# Mutating a minibinder against a Chryseobacterium leucine-rich repeat protein

An arginine stands out in a loop of the target, a leucine-rich repeat domain-containing protein from Chryseobacterium, just beyond the strand that pairs with a 79-residue minibinder. The structures and binding effects described here, however plausible, are computed rather than measured.

Target sequence: MERFPYLEELRVNGSRVDKIEGLDTLRNLKQLLISSTHVEEIEGLESLKNLEVLDLSRNEISKIKGLDNLKNLKRLNLSENNISKVENLDRLINLEFLTLEVNKIKEFDASFLSNLVSECFISLCFTGDYIKEIKDVPKNVTIKFEADHFVPRTLYRSKDLFR

Starting binder: MVTRYYGDVRLEAVAEEDRVVINLVAEDGASGVLEIFEDKVEAYEDEYPGEEPKDPLSVKDIMDIVDDEELIEEALEEQ

The two are predicted to dock like this:
């Protein structure tokens, strides 16, 4: 795939996609958004060393993995998945924004927080009531546990909520 | 407009001011859009008439279509 060695942004949004593959030659990619799909596994990202933004929201991911090579990553969106454990983030030392909203987080391995070199905002809103406190949070990290409620109106037409 | 096929999916490519737009139309009525900019590619589903897709596209399939230099060059030449 040599046509796009300069490609900096790839956005894929749709219900038919279920696998991340074919990205090995996109070495200049800075932003990857694969959202509202049926992806279940975080995989195929190992060559994306320049990636700064990764959005895998609204998928079917249950395990955080496959991110170890993304050393330049600044923003990670894993909201609206099936994730139960925050783990495997130790190599993402440049992370500035992490959202895990609307998951089922039951365990939070805080060991990666001490590795963060920048100001980092982490949102755990709407993940249930399993995590009430995270101890030893460094001063450069803000973690938000906002209420478990989304806008309670209902929504009977999906587009009314996503404007 | 340039028409090609990727498997049984019809591709309809049109050059616009800052992008090439490729409409994807499957025989089952499902449709999607690829927008190819100078340094950015966007892909999204537009319309799906059934409950179960029969042939899901992978990210690799999307990149194979985007990498079709002849299709993109022909679309640009028709502007």
């Amino acid at each position: 795939m040599e046509r796009f060695p300069y490609l900096e942004e790839l956005r894929v949004n749709g219900s038919r996609v279920d696998k991340i593959e074919g990205l090995d030659t996109l070495r200049n990619l800075k932003q990857l958004l694969i959202s509202s799909t049926h992806v279940e596994e975080i995989e195929g990202l190992e060559s994306l060393k320049n990636l700064e933004v990764l959005d895998l929201s609204r998928n079917e991911i249950s395990k955080i993995k496959g991110l170890d090579n993304l050393k330049n990553l600044k923003r990670l969106n894993l909201s609206e998945n099936n994730i139960s454990k925050v783990e495997n983030l130790d190599r993402l030392i440049n992370l500035e924004f992490l959202t895990l909203e609307v998951n089922k987080i039951k365990e939070f391995d805080a060991s990666f927080l001490s590795n963060l070199v920048s100001e980092c905002f982490i949102s755990l809103c709407f993940t249930g009531d399993y995590i009430k406190e995270i101890k030893d949070v460094p001063k450069n990290v803000t973690i938000k546990f906002e209420a478990d409620h989304f806008v309670p109106r209902t929504l009977y037409r999906s587009k009314d909520l996503f404007r | 407009m340039v028409t090609r096929y990727y498997g049984d999916v019809r591709l309809e490519a049109v050059a616009e001011e800052d992008r090439v737009v490729i409409n994807l139309v499957a025989e089952d009525g499902a449709s999607g859009v690829l927008e190819i900019f100078e340094d950015k590619v966007e892909a999204y589903e537009d319309e799906y008439p059934g409950e179960e897709p029969k042939d899901p596209l992978s990210v690799k399939d999307i990149m194979d279509i985007v990498d079709d230099e002849e299709l993109i060059e022909e679309a640009l030449e028709e502007q």

The arginine, target R16, initially rests against binder P53. Binder residues 39 to 45, mostly in strand 5, form backbone hydrogen bonds along target E8 to N13, while the binder's first helix covers a hydrophobic surface that includes target F4, L10, V12 and L23. Each mutant is made from the running best and compared with it, and all mutations are in the binder.

## K60H

K60H leaves the design a weaker predicted binder. In helix 1, K60 lies against target E21 and G22 and bonds to the E21 backbone. The mutant cannot be placed reliably, so one can only infer that a short, rigid ring fits here less well than a flexible chain. K60 stays.

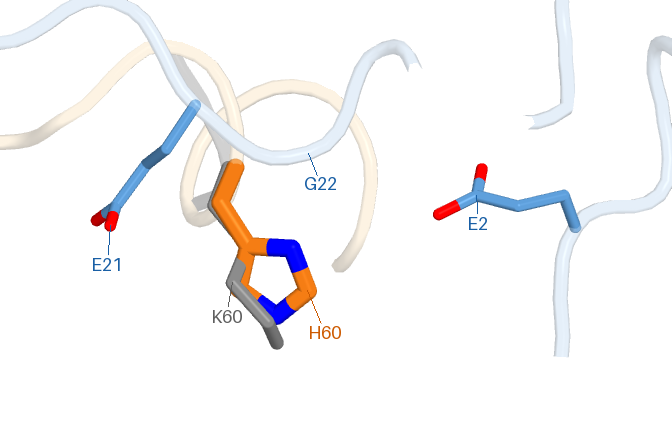
K60H beside target E2, E21 and G22, with the old side chain gray, the new one orange and target residues blue. Throughout, dashed lines are the polar contacts of just the one model drawn; a bond that most other predictions lack is treated as absent in the text.

## M63F and D67F

With the running best as the baseline, M63F with D67F lowers predicted affinity. Both sit in helix 1, where M63 meets target L10 and L26 and D67 meets target R3. No dependable complex emerges for the mutant. The rings may crowd the helix against the target, but neither can be blamed separately, and both are dropped.

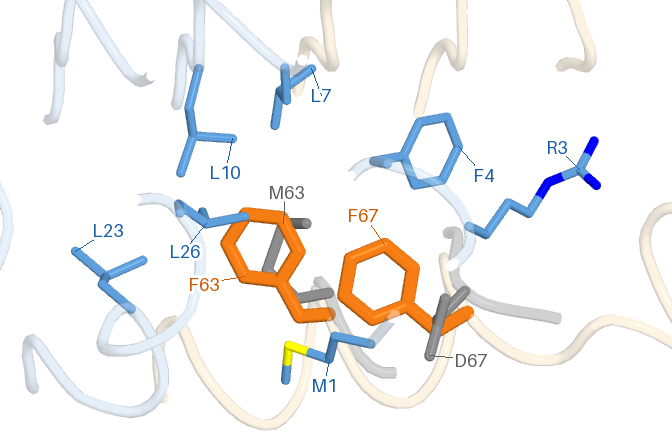
M63F and D67F with target M1, R3, F4, L7, L10, L23 and L26.

## D55N

D55N brings essentially no change in predicted binding. The loop aspartate only grazes target R16, whereas the asparagine makes backbone hydrogen bonds with target G14 and R16. Binder P53 meanwhile loses its contact with R16, so the loop may be trading one interaction for another. The starting design remains the running best.

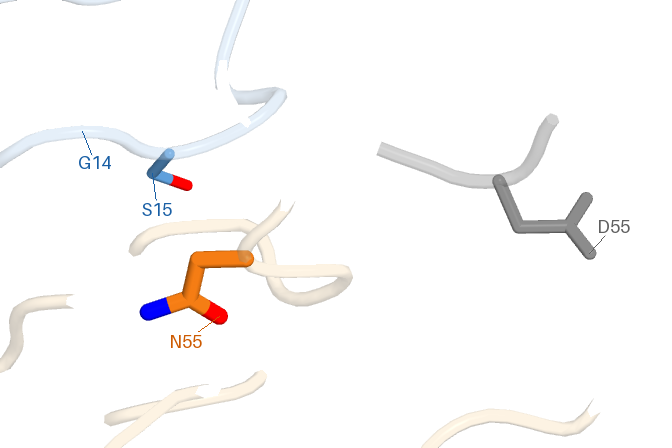
D55N with target G14 and S15, the old binder laid onto the new pose.

## E45S

Swapping in E45S is expected to leave an about equally good binder. Serine preserves the backbone bond from strand 5 to target N13 but gives up the glutamate's contact with target G14, and binder D67 parts from target R3. Those contacts appear to count for little. The mutation is not kept.

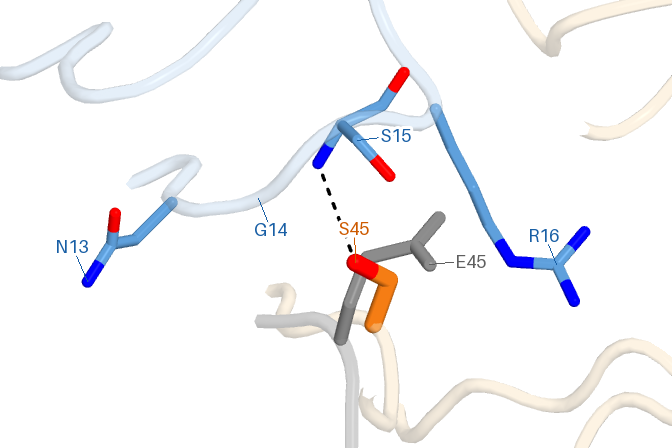
E45S with target N13, G14, S15 and R16.

## L57M

L57M makes the design a stronger binder in the prediction. The leucine, in the loop before helix 1, merely brushes target R16, V17 and D18. With methionine, the backbone hydrogen-bonds to that of R16 and D18, while binder D28 gains a salt bridge to R16 and binder A30 settles against it. Since the new bonds at position 57 use the main chain, the unbranched side chain probably helps by letting the loop sit closer. This mutant becomes the running best.

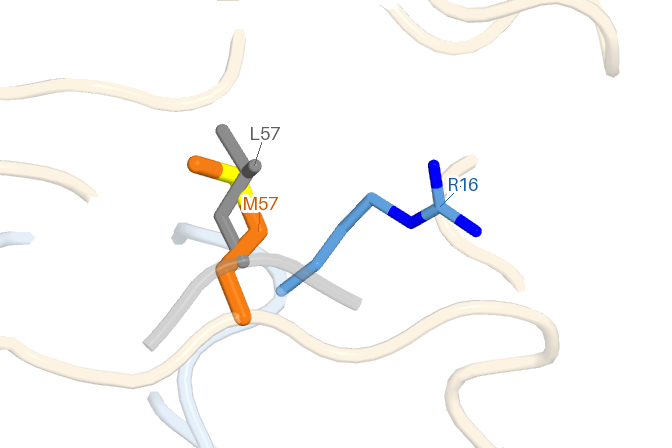
L57M with target R16.

## V59Y

Relative to the running best, V59Y sharply lowers computed affinity. V59, in helix 1, nestles against target I20 and L23 and bonds to the backbone of target K19. With tyrosine, no credible binding arrangement is found. A space suited to valine probably cannot hold a large ring with a polar tip, and V59 is retained.

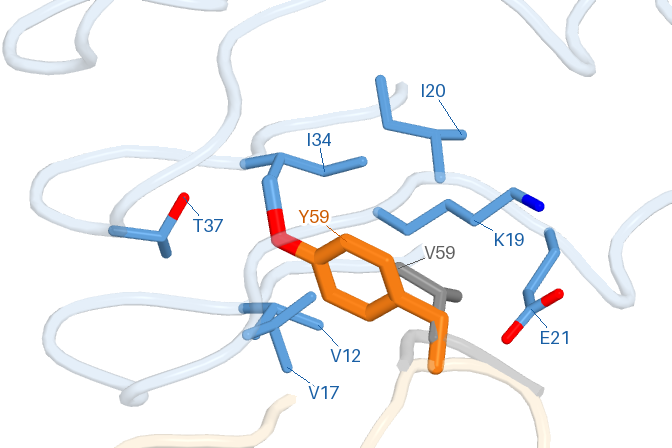
V59Y with target V12, V17, K19, I20, E21, I34 and T37.

## I36L and F37D

I36L with F37D: a far worse predicted binder. I36 in strand 4 leans on target F4, which the loop residue F37 only skims. The mutant's placement is uncertain. Reshaping the first side chain or putting a charge near the target's phenylalanine could be responsible, as could a disturbed binder fold. Neither mutation is carried forward.

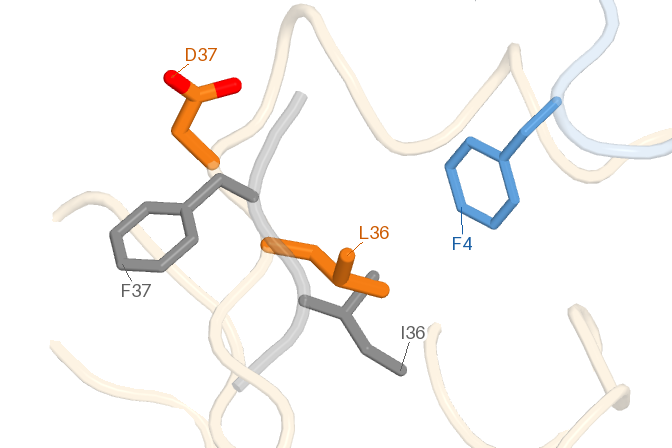
I36L and F37D with target F4, the mutant laid onto the earlier design's pose.

## E38M

Introducing E38M is predicted to leave a much weaker binder of the target. The loop glutamate hardly reaches target F4, yet the methionine mutant has no trustworthy bound position. The contacts do not explain so large a loss. E38 stays.

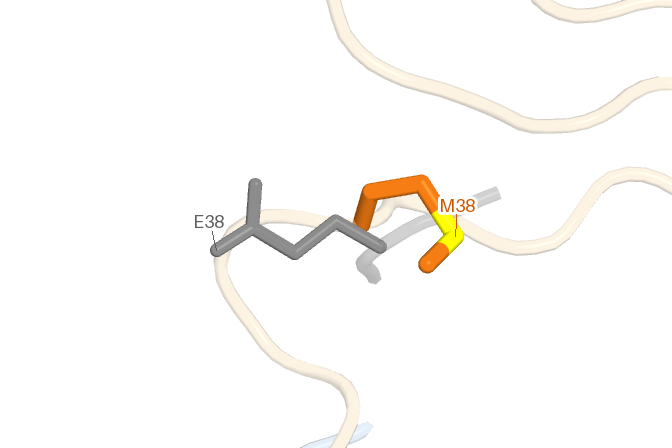
E38M, with no target residue close enough to be drawn.

## E45H

E45H leaves the design a weaker binder as modelled. Like glutamate, histidine lies against target G14 and S15, and it adds hydrogen bonds to their backbone. However, the main-chain bond to target N13 disappears, suggesting that the new bonds do not repay the loss of strand pairing. The mutation is discarded.

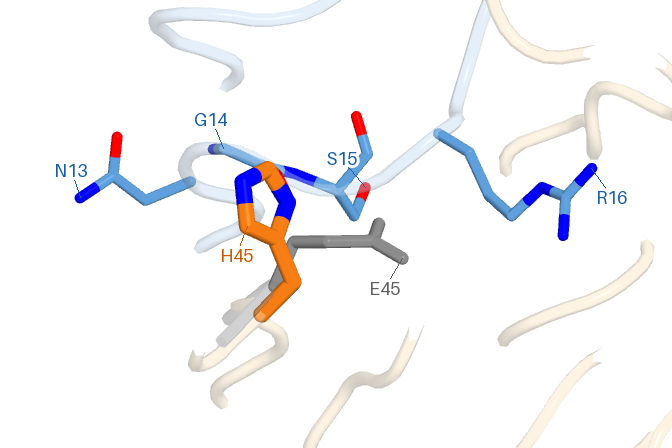
E45H with target N13, G14, S15 and R16.

## A43L and K60R

Together, A43L and K60R keep predicted affinity near that of the running best. In strand 5, L43 retains alanine's backbone bonds to target R11 and N13 and its contact with V12. R60 reproduces lysine's interactions with target E21 and G22, consistent with a preference for a long, flexible chain. Elsewhere, binder A30 loses touch with target R16, and binder D67 with target R3. The pair is tolerated but not adopted.

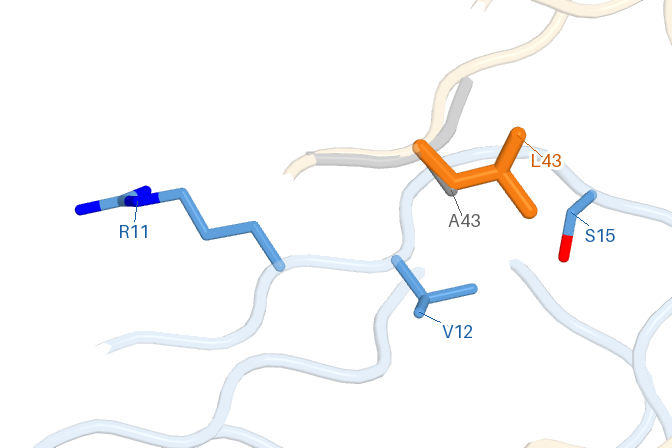
A43L with target R11, V12 and S15.

## K54E

K54E: no appreciable change in computed binding. Either loop residue makes only glancing contact with target R16, so reversing the charge creates no salt bridge. Binder E69 gains a contact with target M1, to no evident benefit, and the running best is unchanged.

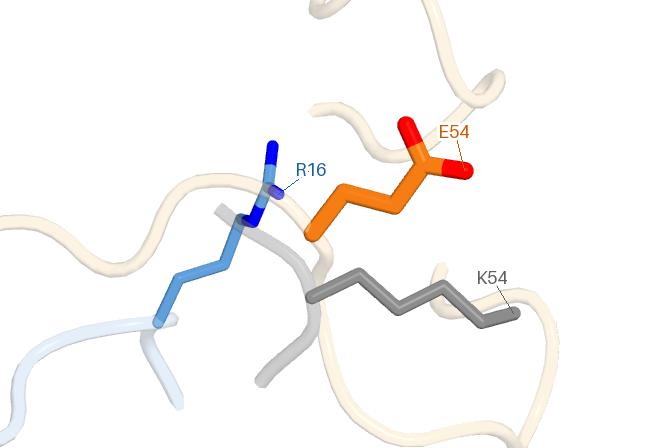
K54E with target R16.

## E45F

Swapping in E45F yields a stronger predicted binder of the target. Phenylalanine keeps the backbone bond to target N13 and lies against G14, R16 and V17, where glutamate met G14 and S15. Binder Y48 gains a backbone hydrogen bond to target S15, and binder M57 now rests on R16, although binder A30 no longer does. The ring seems to add nonpolar contact that serine cannot offer while preserving the pairing that histidine loses. E45F joins L57M in the running best.

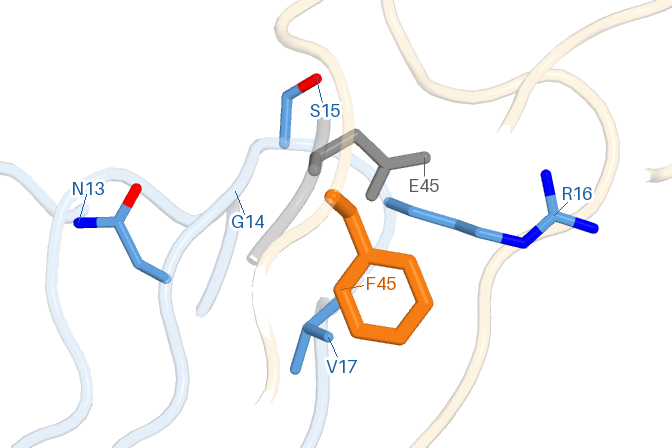
E45F with target N13, G14, S15, R16 and V17.

## A43K and Y44M

A43K with Y44M leaves a far weaker binder in the prediction. In strand 5, A43 faces target V12 and bonds to the backbone of R11 and N13, while Y44 lies along N13. The mutant finds no well-defined position. Because leucine is tolerated at 43, burying a charge is a likelier cause than size alone, though Y44M may contribute. Both are dropped.

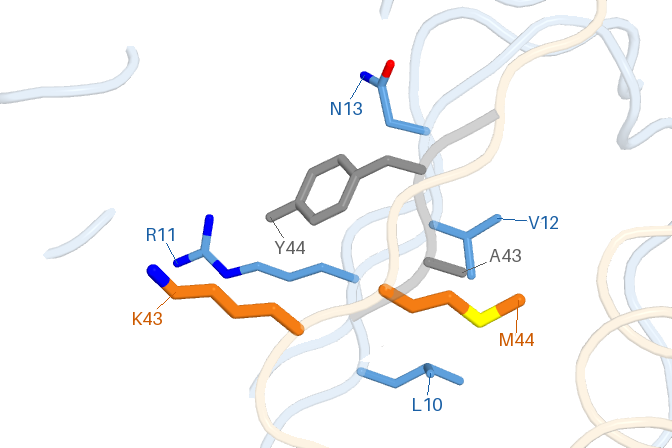
A43K and Y44M with target L10, R11, V12 and N13, the mutant laid onto the earlier design's pose.

## E69K

Against the running best, E69K keeps expected affinity at about baseline. In this comparison neither side chain in helix 2 has a lasting contact with the target, which may be why the charge matters little. E69 remains.

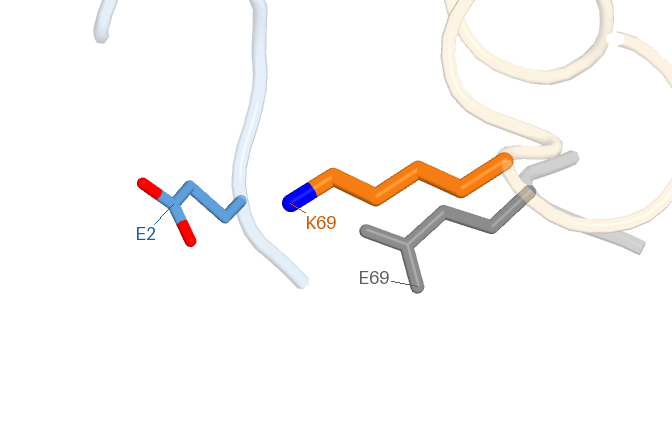
E69K with target E2.

## V25Y and D39L

V25Y with D39L: a better predicted binder. Position 25, in strand 3, makes no persistent target contact as either residue. In the loop before strand 5, D39 holds a negative charge close to target E8. Leucine removes that charge, keeps the backbone bonds to target E8 and E9, and fits against Y6 and E8. Relieved repulsion and added packing are a plausible explanation, but neither mutation is tested alone. Both enter the running best.

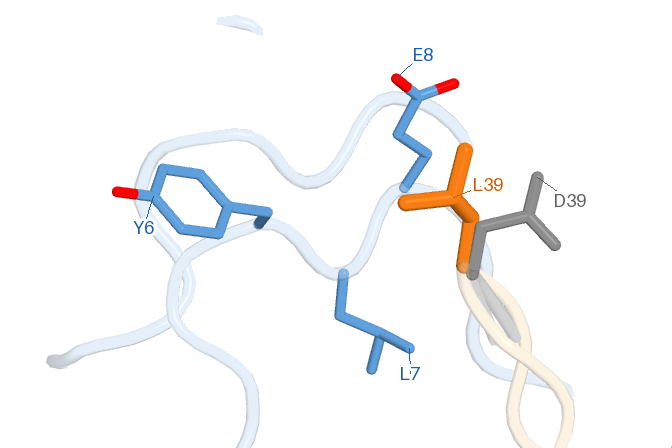
D39L with target Y6, L7 and E8.

## K40N

Swapping in K40N is expected to leave a much weaker binder. K40, at the start of strand 5, lies against target E9, and the mutant cannot be positioned with confidence. Asparagine removes a positive charge beside acidic residues and is generally less suited to strands, either of which could matter. K40 is kept.

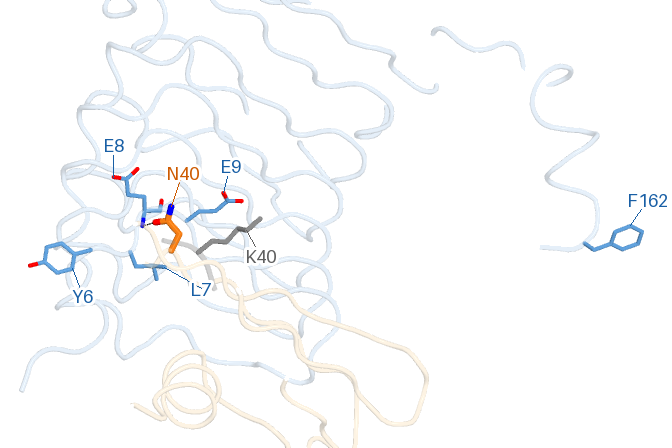
K40N with target Y6, L7, E8, E9 and F162.

## A26S and Y44E

A26S with Y44E leaves the design an about equally good binder as computed. In strand 3, serine turns alanine's faint contact with target R16 into a hydrogen bond, while glutamate at 44 largely forfeits tyrosine's contact with target N13. The salt bridge to R16 passes from binder D28 to D55, and binder F45 loses target G14. Gains and losses may cancel, and the pair is not adopted.

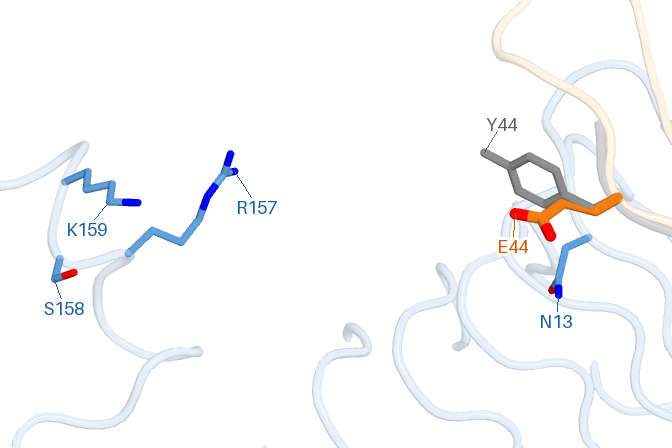
Y44E with target N13, R157, S158 and K159.

## The design with V25Y, D39L, E45F and L57M

The overall best carries these four mutations. It is predicted to bind far better than the starting design, with a confidently modelled interface.

Final binder: MVTRYYGDVRLEAVAEEDRVVINLYAEDGASGVLEIFELKVEAYFDEYPGEEPKDPMSVKDIMDIVDDEELIEEALEEQ

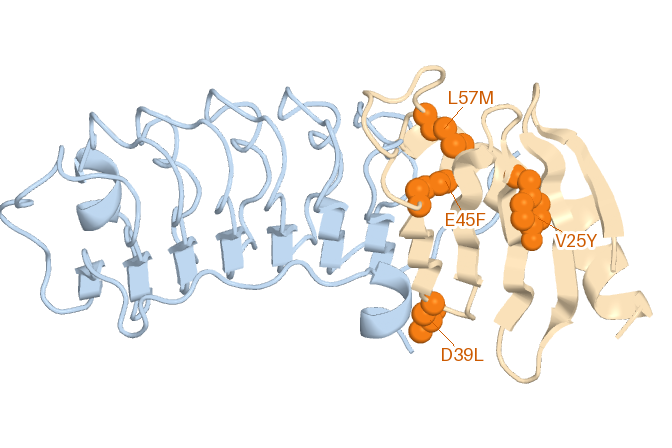
The whole final complex, with the target pale blue, the binder pale orange and side chains that differ from the start as orange spheres.

## What the target wants from a binder

The predictions favor backbone pairing from binder positions 39, 41, 43 and 45 to target E8 through N13, and from positions 57, 59 and 60 to the target loop spanning R16 to E21. Along the strand, they favor lysine at 40, nonpolar residues at 41 and 43, and phenylalanine at 45. Leucine is preferred to aspartate at 39, at least alongside Y25. Target R16 is best accommodated by binder F45, P53 and a flexible M57, with D28 supplying the opposite charge.

In helix 1, the favored design covers the target's hydrophobic surface with a compact V59 together with I62, M63 and V66, and keeps a long basic residue at 60. The predictions disfavor the rings tried in this helix, histidine at 45, asparagine at 40, and lysine at 43 combined with methionine at 44. They also argue for leaving binder residues 36 to 38 intact, even though these make little direct contact with the target.